The target is a nucleotidyltransferase domain-containing protein from Chloroflexota.

Target sequence: MTTEREAQLEALLRTLIERVKPEKVVLFGSYADDTATPQSDIDLLVILESDLRRDRRQEMISRALRPRRVPVDILAYTPAEVETCMANPASFVRHILTTGKIIYERHTERMVGESMG

Starting nanobody, numbered sequentially: QVQLVESGGGSVQAGGSLRLSCVASGDTYRLLLMGWFRQAPGKEREGVAALDTRDGSTYYADSVKGRFTVSLDNAKNTVYLQMNSLKPEDTALYYCAAAENYVLFALSPGFWEYWGQGTQVTVSA

Predicted starting complex, target first:
């Protein structure tokens, strides 16, 4: 990843943490596998607690990241939705979580998947 | 709730060594990352070394790799920076820092929540 791309991603992540307060952020697509071109979007899976429908979450996060100089595609799932996706081997979200690059994660004591009943 | 106190700074001739110490106190169970940053006059604060307290993974700036070693004594909540083969360009105010959460950009100061007051390191030619 180039220095300019790293700076752009770092700035986006800083804004995400401040304004959205996610549990976890995963980079996927061409930025994650180091095949990005100048025309490539930044692809992020954002995991957060939310009472909003998924389309509304994605809109809220996209608005929170404005203004920006590079296109960003946002997938926004709750931890509970991620658990459902992980149970399905064909899930795209499961694929992202197993092959993507974690760029932010809250402290491990809050780890997804630890059941308290 | 977390306080960081650095010590061990000083003046040394080029080629010399120093060891910095940073004692963390308070709610230290919240800390995931500990590390060292530095700021020379007229420059931006830059990451030097970071350590993930869960598995001991370490991260170093390219300019210090092979010369500096970060380590942690969990029993004392103390992170160390062993600085060997010091150069005049290592002259800076060195800060201990800590963070509660993992970030890929561990050497970026913008993701760190807790900061010490700094300890001066001066390296003479």
């Amino acid at each position: 990843m180039t220095t300019e791309r790293e700076a752009q991603l770092e700035a986006l992540l800083r804004t995400l943490i401040e304004r959205v307060k996610p549990e976890k952020v995963v980079l996927f697509g061409s930025y994650a596998d180091d095949t990005a071109t100048p025309q490539s979007d930044i692809d992020l899976l954002v995991i957060l607690e939310s009472d909003l429908r998924r389309d509304r979450r994605q809109e809220m996060i996209s608005r929170a990241l404005r203004p920006r100089r590079v296109p960003v595609d946002i997938l926004a799932y709750t931890p509970a939705e991620v658990e459902t996706c992980m149970a399905n081997p064909a899930s795209f979200v499961r694929h992202i979580l197993t092959t993507g690059k974690i760029i932010y994660e809250r402290h491990t004591e809050r780890m997804v998947g630890e059941s308290m009943g | 709730q977390v306080q960081l106190v650095e010590s061990g700074g000083g003046s040394v001739q080029a080629g010399g060594s120093l060891r910095l110490s940073c004692v963390a106190s308070g709610d230290t169970y919240r800390l995931l990352l500990m590390g060292w940053f530095r700021q020379a006059p007229g420059k931006e604060r830059e990451g030097v070394a970071a350590l993930d307290t869960r598995d001991g993974s370490t991260y170093y700036a390219d300019s210090v790799k092979g010369r500096f070693t970060v380590s942690l004594d969990n029993a004392k909540n103390t992170v160390y920076l062993q600085m060997n083969s010091l150069k005049p360009e290592d002259t800076a105010l060195y800060y201990c820092a800590a963070a509660e959460n993992y970030v890929l950009f561990a050497l970026s100061p913008g993701f760190w929540e807790y900061w010490g007051q700094g300890t001066q390191v001066t390296v003479s030619a």

Every structure and outcome here comes from computation, not from laboratory measurement.

Problem: In step 1, what happens to predicted affinity when N101D/F111I is introduced? In the binder's CDR3, Asn101 hydrogen-bonds to the target's Tyr104 and His107 backbone, while Phe111 rests on its helical Glu10, Leu13, Arg14 and Ile17.

Solution: Predicted affinity falls sharply, and no reliable pose emerges. The added charge or the lost ring could be responsible. The starting design remains the current lead.

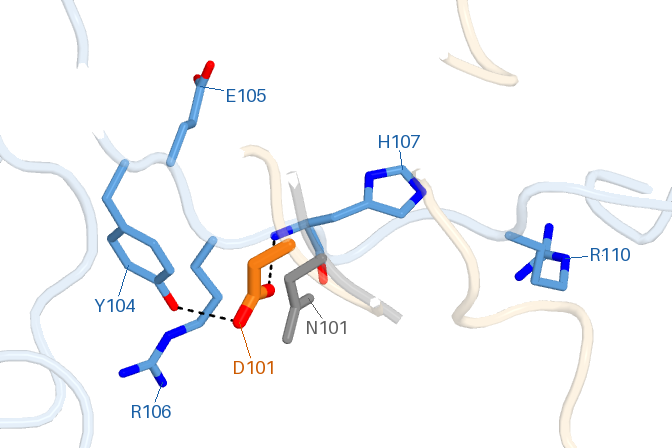
N101D near target Tyr104, Arg106 and His107, with the old side chain gray, the new one orange and target residues blue. In every panel, a dashed line is a polar contact in that particular model; the description keeps to bonds found in a majority of the models.

Problem: Is L104V/S108Y predicted to be a worse binder than the current lead? CDR3's Leu104 lies against the target's Lys101 and Ile103, pairing backbones with the latter. Binder Ser108 hydrogen-bonds to target Glu10.

Solution: No, it is predicted to bind about the same, and is not kept. Valine retains both Ile103 interactions, and tyrosine leans on Glu10. The lost Lys101 contact and Glu10 hydrogen bond may be dispensable or compensated.

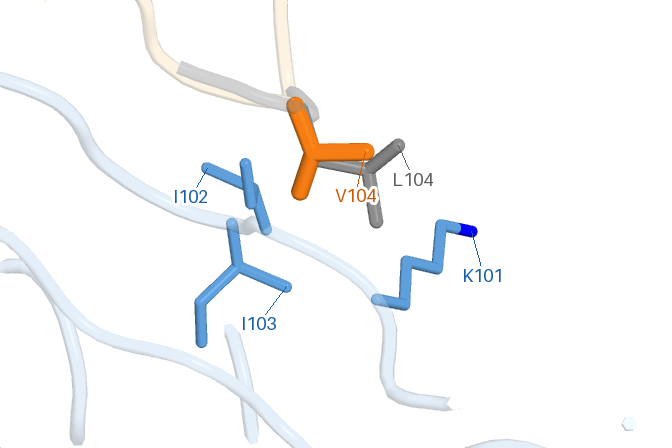
L104V beside target Lys101, Ile102 and Ile103.

Problem: Should R54T/F105W bind more tightly or more loosely than the current lead? CDR2's Arg54 grazes target Glu105, and CDR3's Phe105 sits on the target helix at Leu9, Glu10 and Leu13.

Solution: Far more loosely, the prediction says, with no dependable pose. Tryptophan may be too bulky here, though removing a positive charge near Glu105 could also matter.

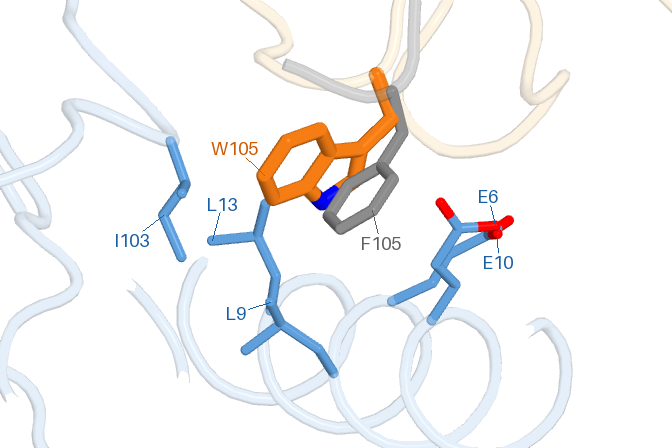
F105W laid onto the earlier pose, near target Leu9, Glu10 and Leu13.

Problem: Does Y29D/R54K bring about stronger predicted binding? CDR1's Tyr29 brushes the target's His107 and Glu109, and binder Arg54 brushes target Glu105.

Solution: No, predicted binding weakens greatly, and the pose is uncertain. Lysine preserves the charge, whereas aspartate might be repelled by Glu109, but the two effects cannot be separated.

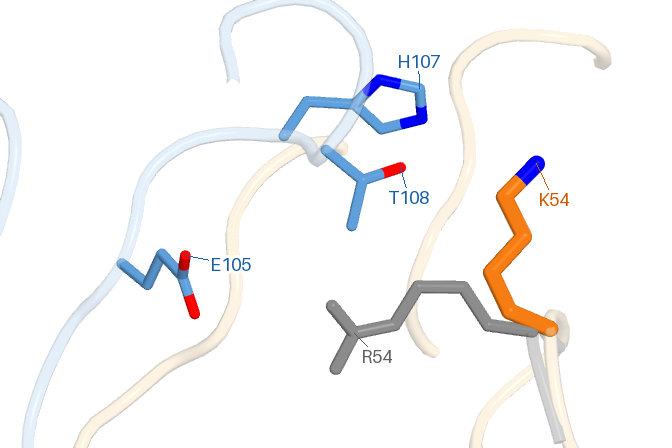
R54K laid onto the earlier pose, near target Glu105, His107 and Thr108.

Problem: Does Y29S/R54G strengthen or weaken the modelled complex? Both mutations shorten binder residues that only skim the target, at His107, Glu109 and Glu105.

Solution: It weakens the modelled complex, leaving no trustworthy pose. Such light contacts do not explain the loss; these residues might help shape their loops.

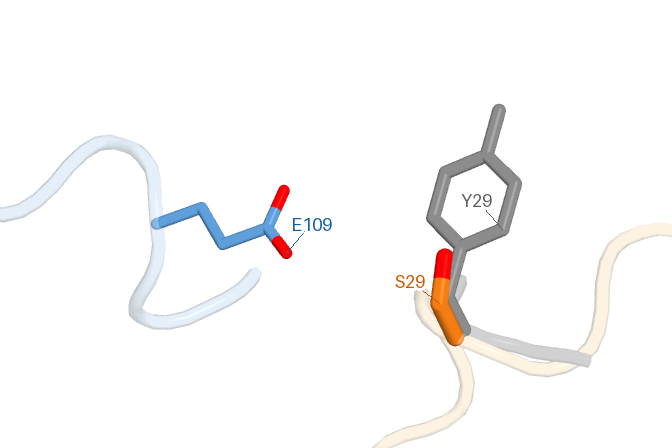
Y29S laid onto the earlier pose, near target Glu109.

Problem: What happens to predicted affinity with Y102L/F105Y? CDR3's Tyr102 lies along the target strand at Ile102, Tyr104 and Glu105, bonding to the Glu105 backbone. Binder Phe105 covers target Leu9, Glu10 and Leu13.

Solution: Predicted affinity drops steeply, with no reliable pose. Losing the ring on the strand, or pushing a hydroxyl toward the helix's leucines, could each be costly.

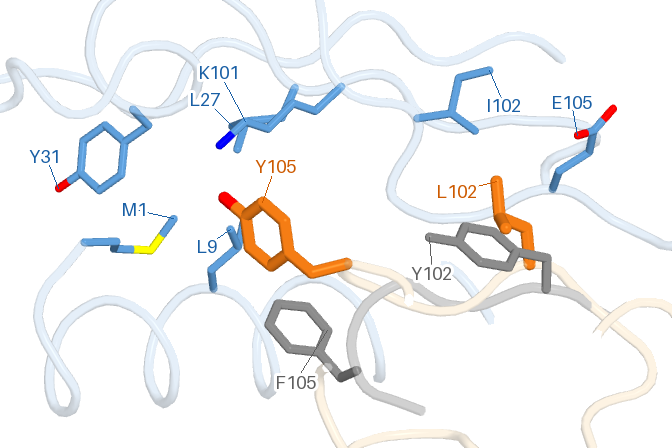
Y102L/F105Y with target Leu9, Leu27, Ile102 and Glu105.

Problem: Is L104R/S108D expected to be a worse binder than the current lead? Binder Leu104 contacts target Lys101 and Ile103, and binder Ser108 hydrogen-bonds to target Glu10.

Solution: No, it is expected to bind better, and becomes the current lead. Arg104 keeps the Ile103 interactions and forms a salt bridge with target Glu6, while Asp108 forms one with target Arg14. These pairs probably outweigh the like charges nearby, Lys101 and Glu10, though neither mutation is tested alone. Elsewhere, binder Arg30 gains contacts with target His107 and Glu109, while binder Tyr102 and Phe111 lose some packing.

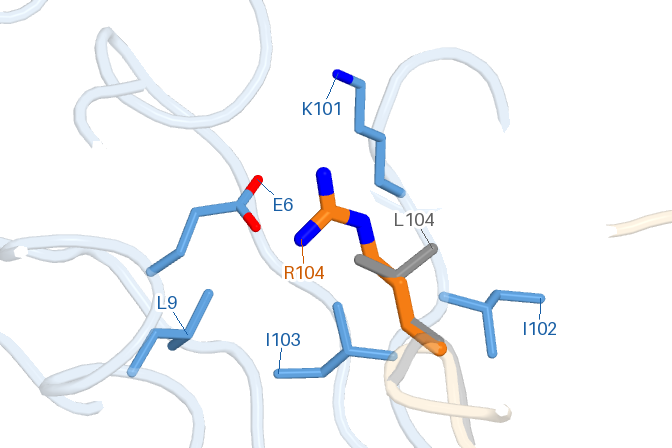
L104R among target Glu6, Lys101 and Ile103.

Problem: Should Y29F bind more tightly or more loosely than the new current lead? Binder Tyr29 makes only glancing contact with target His107.

Solution: More loosely, by prediction. Phenylalanine still grazes His107 and also brushes target Met116. Only a hydroxyl is removed, and the contacts do not reveal why it matters.

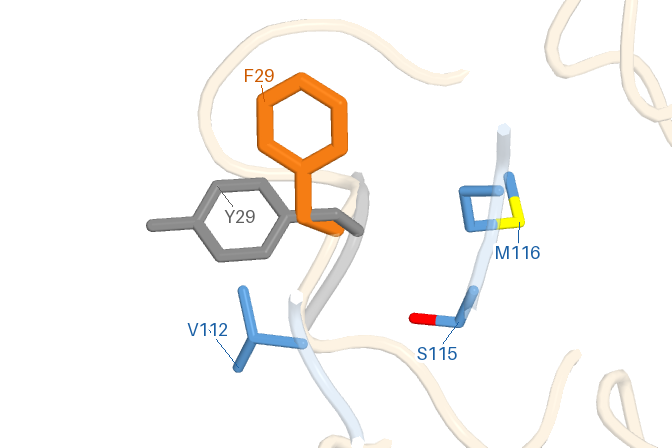
Y29F near target Val112, Ser115 and Met116.

Problem: Does Y29F/Y102L bring about stronger predicted binding? Binder Tyr29 skims target His107, and binder Tyr102 now rests on target Ile102 and Ile103 while bonding to the Glu105 backbone.

Solution: No, predicted binding weakens greatly. Phe29 still skims His107, and Leu102 keeps the backbone bond but loses both isoleucines. Since Y29F alone costs less, that lost packing probably adds to the damage.

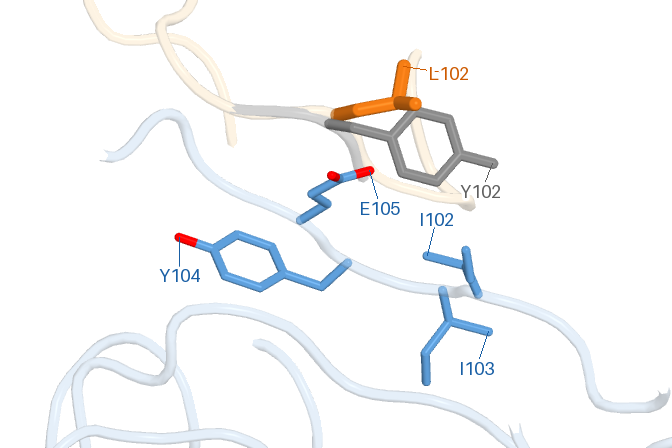
Y102L beside target Ile102, Ile103 and Glu105.

Problem: Does Y102I strengthen or weaken the modelled complex? It replaces the binder ring lying on target Ile102 and Ile103.

Solution: It weakens it in the model. The backbone bond to target Glu105 survives, and binder Phe111 regains target Leu13, but both isoleucine contacts vanish. A branched aliphatic side chain seems a poor substitute for a flat ring here.

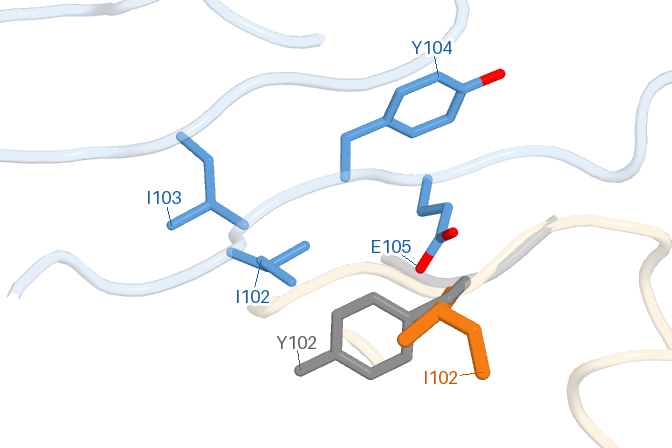
Y102I beside target Ile102, Ile103 and Glu105.

Problem: What happens to predicted affinity with R30N/F111V? CDR1's Arg30 touches target His107 and forms a salt bridge with target Glu109. Binder Phe111 covers target Glu10, Arg14 and Ile17.

Solution: Predicted affinity falls sharply, without a credible pose. As in step 1, a smaller side chain at binder position 111 accompanies a large loss, suggesting that the helix needs the ring. Both times, however, a second mutation could be responsible.

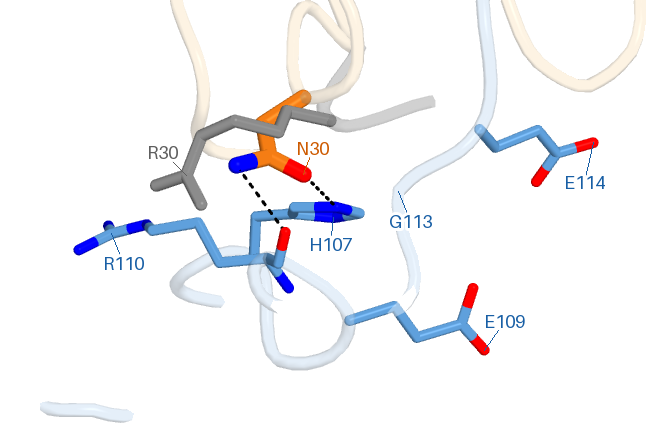
R30N near target His107, Glu109 and Arg110.

Problem: Is Y102W predicted to be a worse binder than the current lead? Binder Tyr102 contacts target Ile102, Ile103 and the Glu105 backbone.

Solution: No, it is predicted to bind far better, and becomes the current lead. Tryptophan keeps the same partners, so contacts alone do not explain the gain; a ring without tyrosine's hydroxyl may suit this nonpolar patch. Binder Tyr29 also settles onto target His107, while binder Val103 leaves target Tyr104.

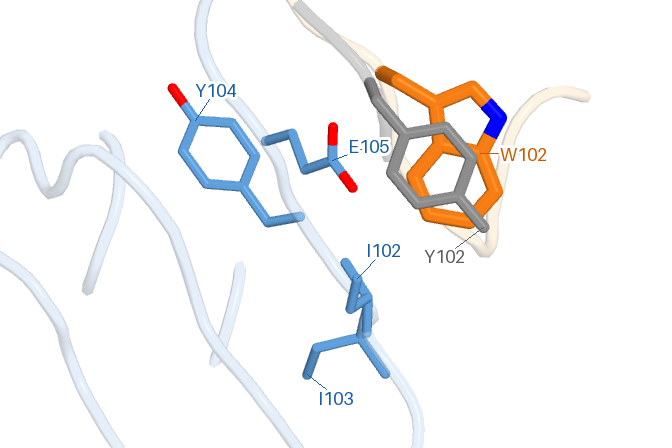
Y102W beside target Ile102, Ile103 and Glu105.

Problem: Should R30K/N101A bind more tightly or more loosely than the current lead? Binder Arg30 touches target His107 and pairs with target Glu109. Binder Asn101 lies against target Tyr104 and hydrogen-bonds to it.

Solution: More tightly, according to the prediction, and both mutations are carried forward. Lys30 keeps His107, and Ala101 nestles against target Tyr104 and Arg106. The salt bridge and hydrogen bond disappear, so neither seems essential. Alanine may fit more snugly, but the credit belongs to the pair.

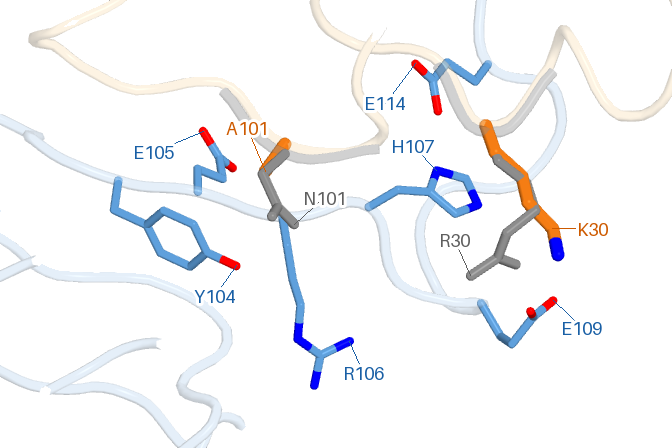
R30K/N101A near target Tyr104, Arg106, His107 and Glu109.

Problem: Does Y29W/L32G bring about stronger predicted binding? In CDR1, Tyr29 rests on target His107, and Leu32 on target Arg106 and His107.

Solution: No, predicted binding weakens greatly, and the pose shifts. Trp29 only grazes target Glu109 and Arg110, while Gly32 hardly reaches His107. Binder Lys30 loses His107 as binder Arg54 moves onto it. CDR1's hold on this histidine probably helps position the nanobody.

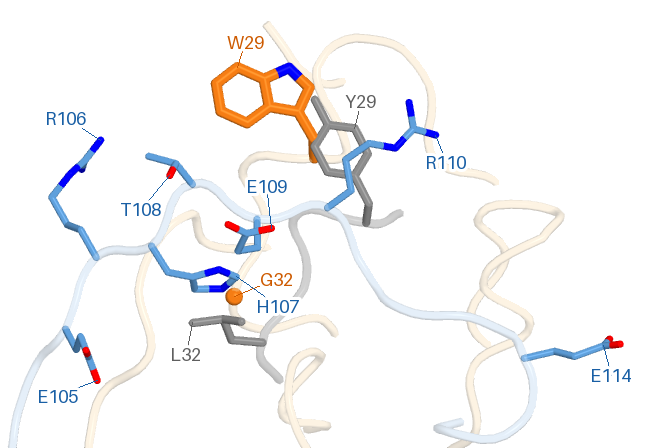
Y29W/L32G near target Arg106, His107, Glu109 and Arg110.

Problem: Does W102F strengthen or weaken the modelled complex? Binder Trp102 covers target Ile102 and Ile103 and bonds to the Glu105 backbone.

Solution: It does neither in the model, so tryptophan stays. Phenylalanine keeps Ile102 and the backbone bond but loses Ile103. Binder Val103 regains target Tyr104, and binder Arg104 loses its bridge to target Glu6. An aromatic ring without a hydroxyl seems to matter more than size.

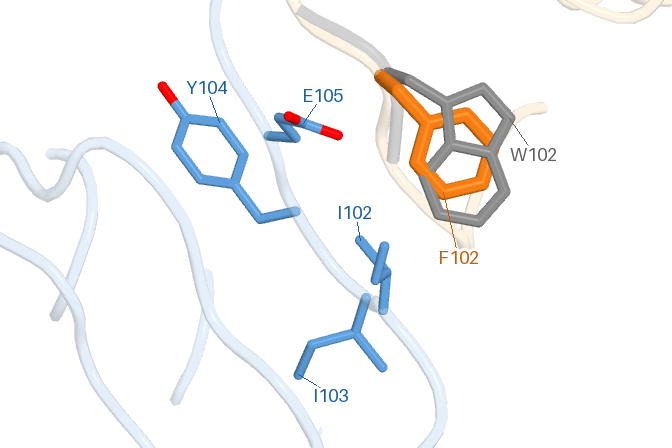
W102F beside target Ile102, Ile103 and Glu105.

The best design comes from step 13 and carries R30K/N101A/Y102W/L104R/S108D. It is predicted to bind far better than the starting nanobody, with a confidently modelled interface.

Final sequence: QVQLVESGGGSVQAGGSLRLSCVASGDTYKLLLMGWFRQAPGKEREGVAALDTRDGSTYYADSVKGRFTVSLDNAKNTVYLQMNSLKPEDTALYYCAAAEAWVRFALDPGFWEYWGQGTQVTVSA

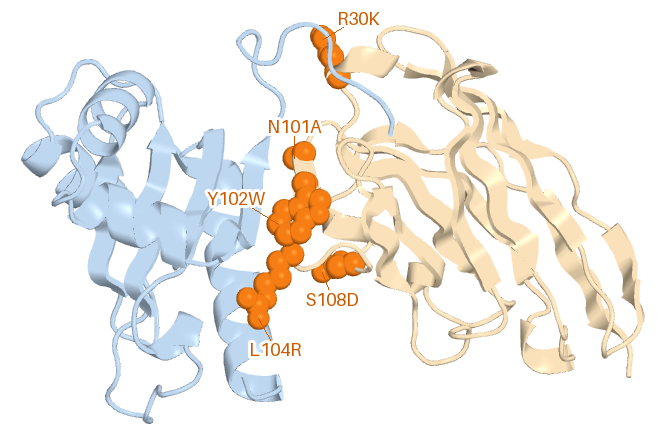
The final complex, with the target pale blue, the binder pale orange and side chains that differ from the start as orange spheres.

The predictions favor a CDR3 that pairs its backbone with the target strand at Ile103 and Glu105 while covering the helix from Leu9 to Ile17. Binder position 102 does best with tryptophan or phenylalanine, and worse with branched aliphatic residues. Phenylalanines at binder positions 105 and 111 appear worth keeping, although they were only replaced alongside other mutations.

Arg104 and Asp108 are favored together, facing the target's Glu6 and Arg14, as are the binder's Ala101 and Lys30. The binder's Tyr29, Lys30 and Leu32 gather around target His107, and its Arg54 ends up in a salt bridge with target Glu105. The predictions argue against replacing Tyr29, even with phenylalanine, and more tentatively against removing the side chain of Leu32, changing Arg54 or placing an acid at binder position 101.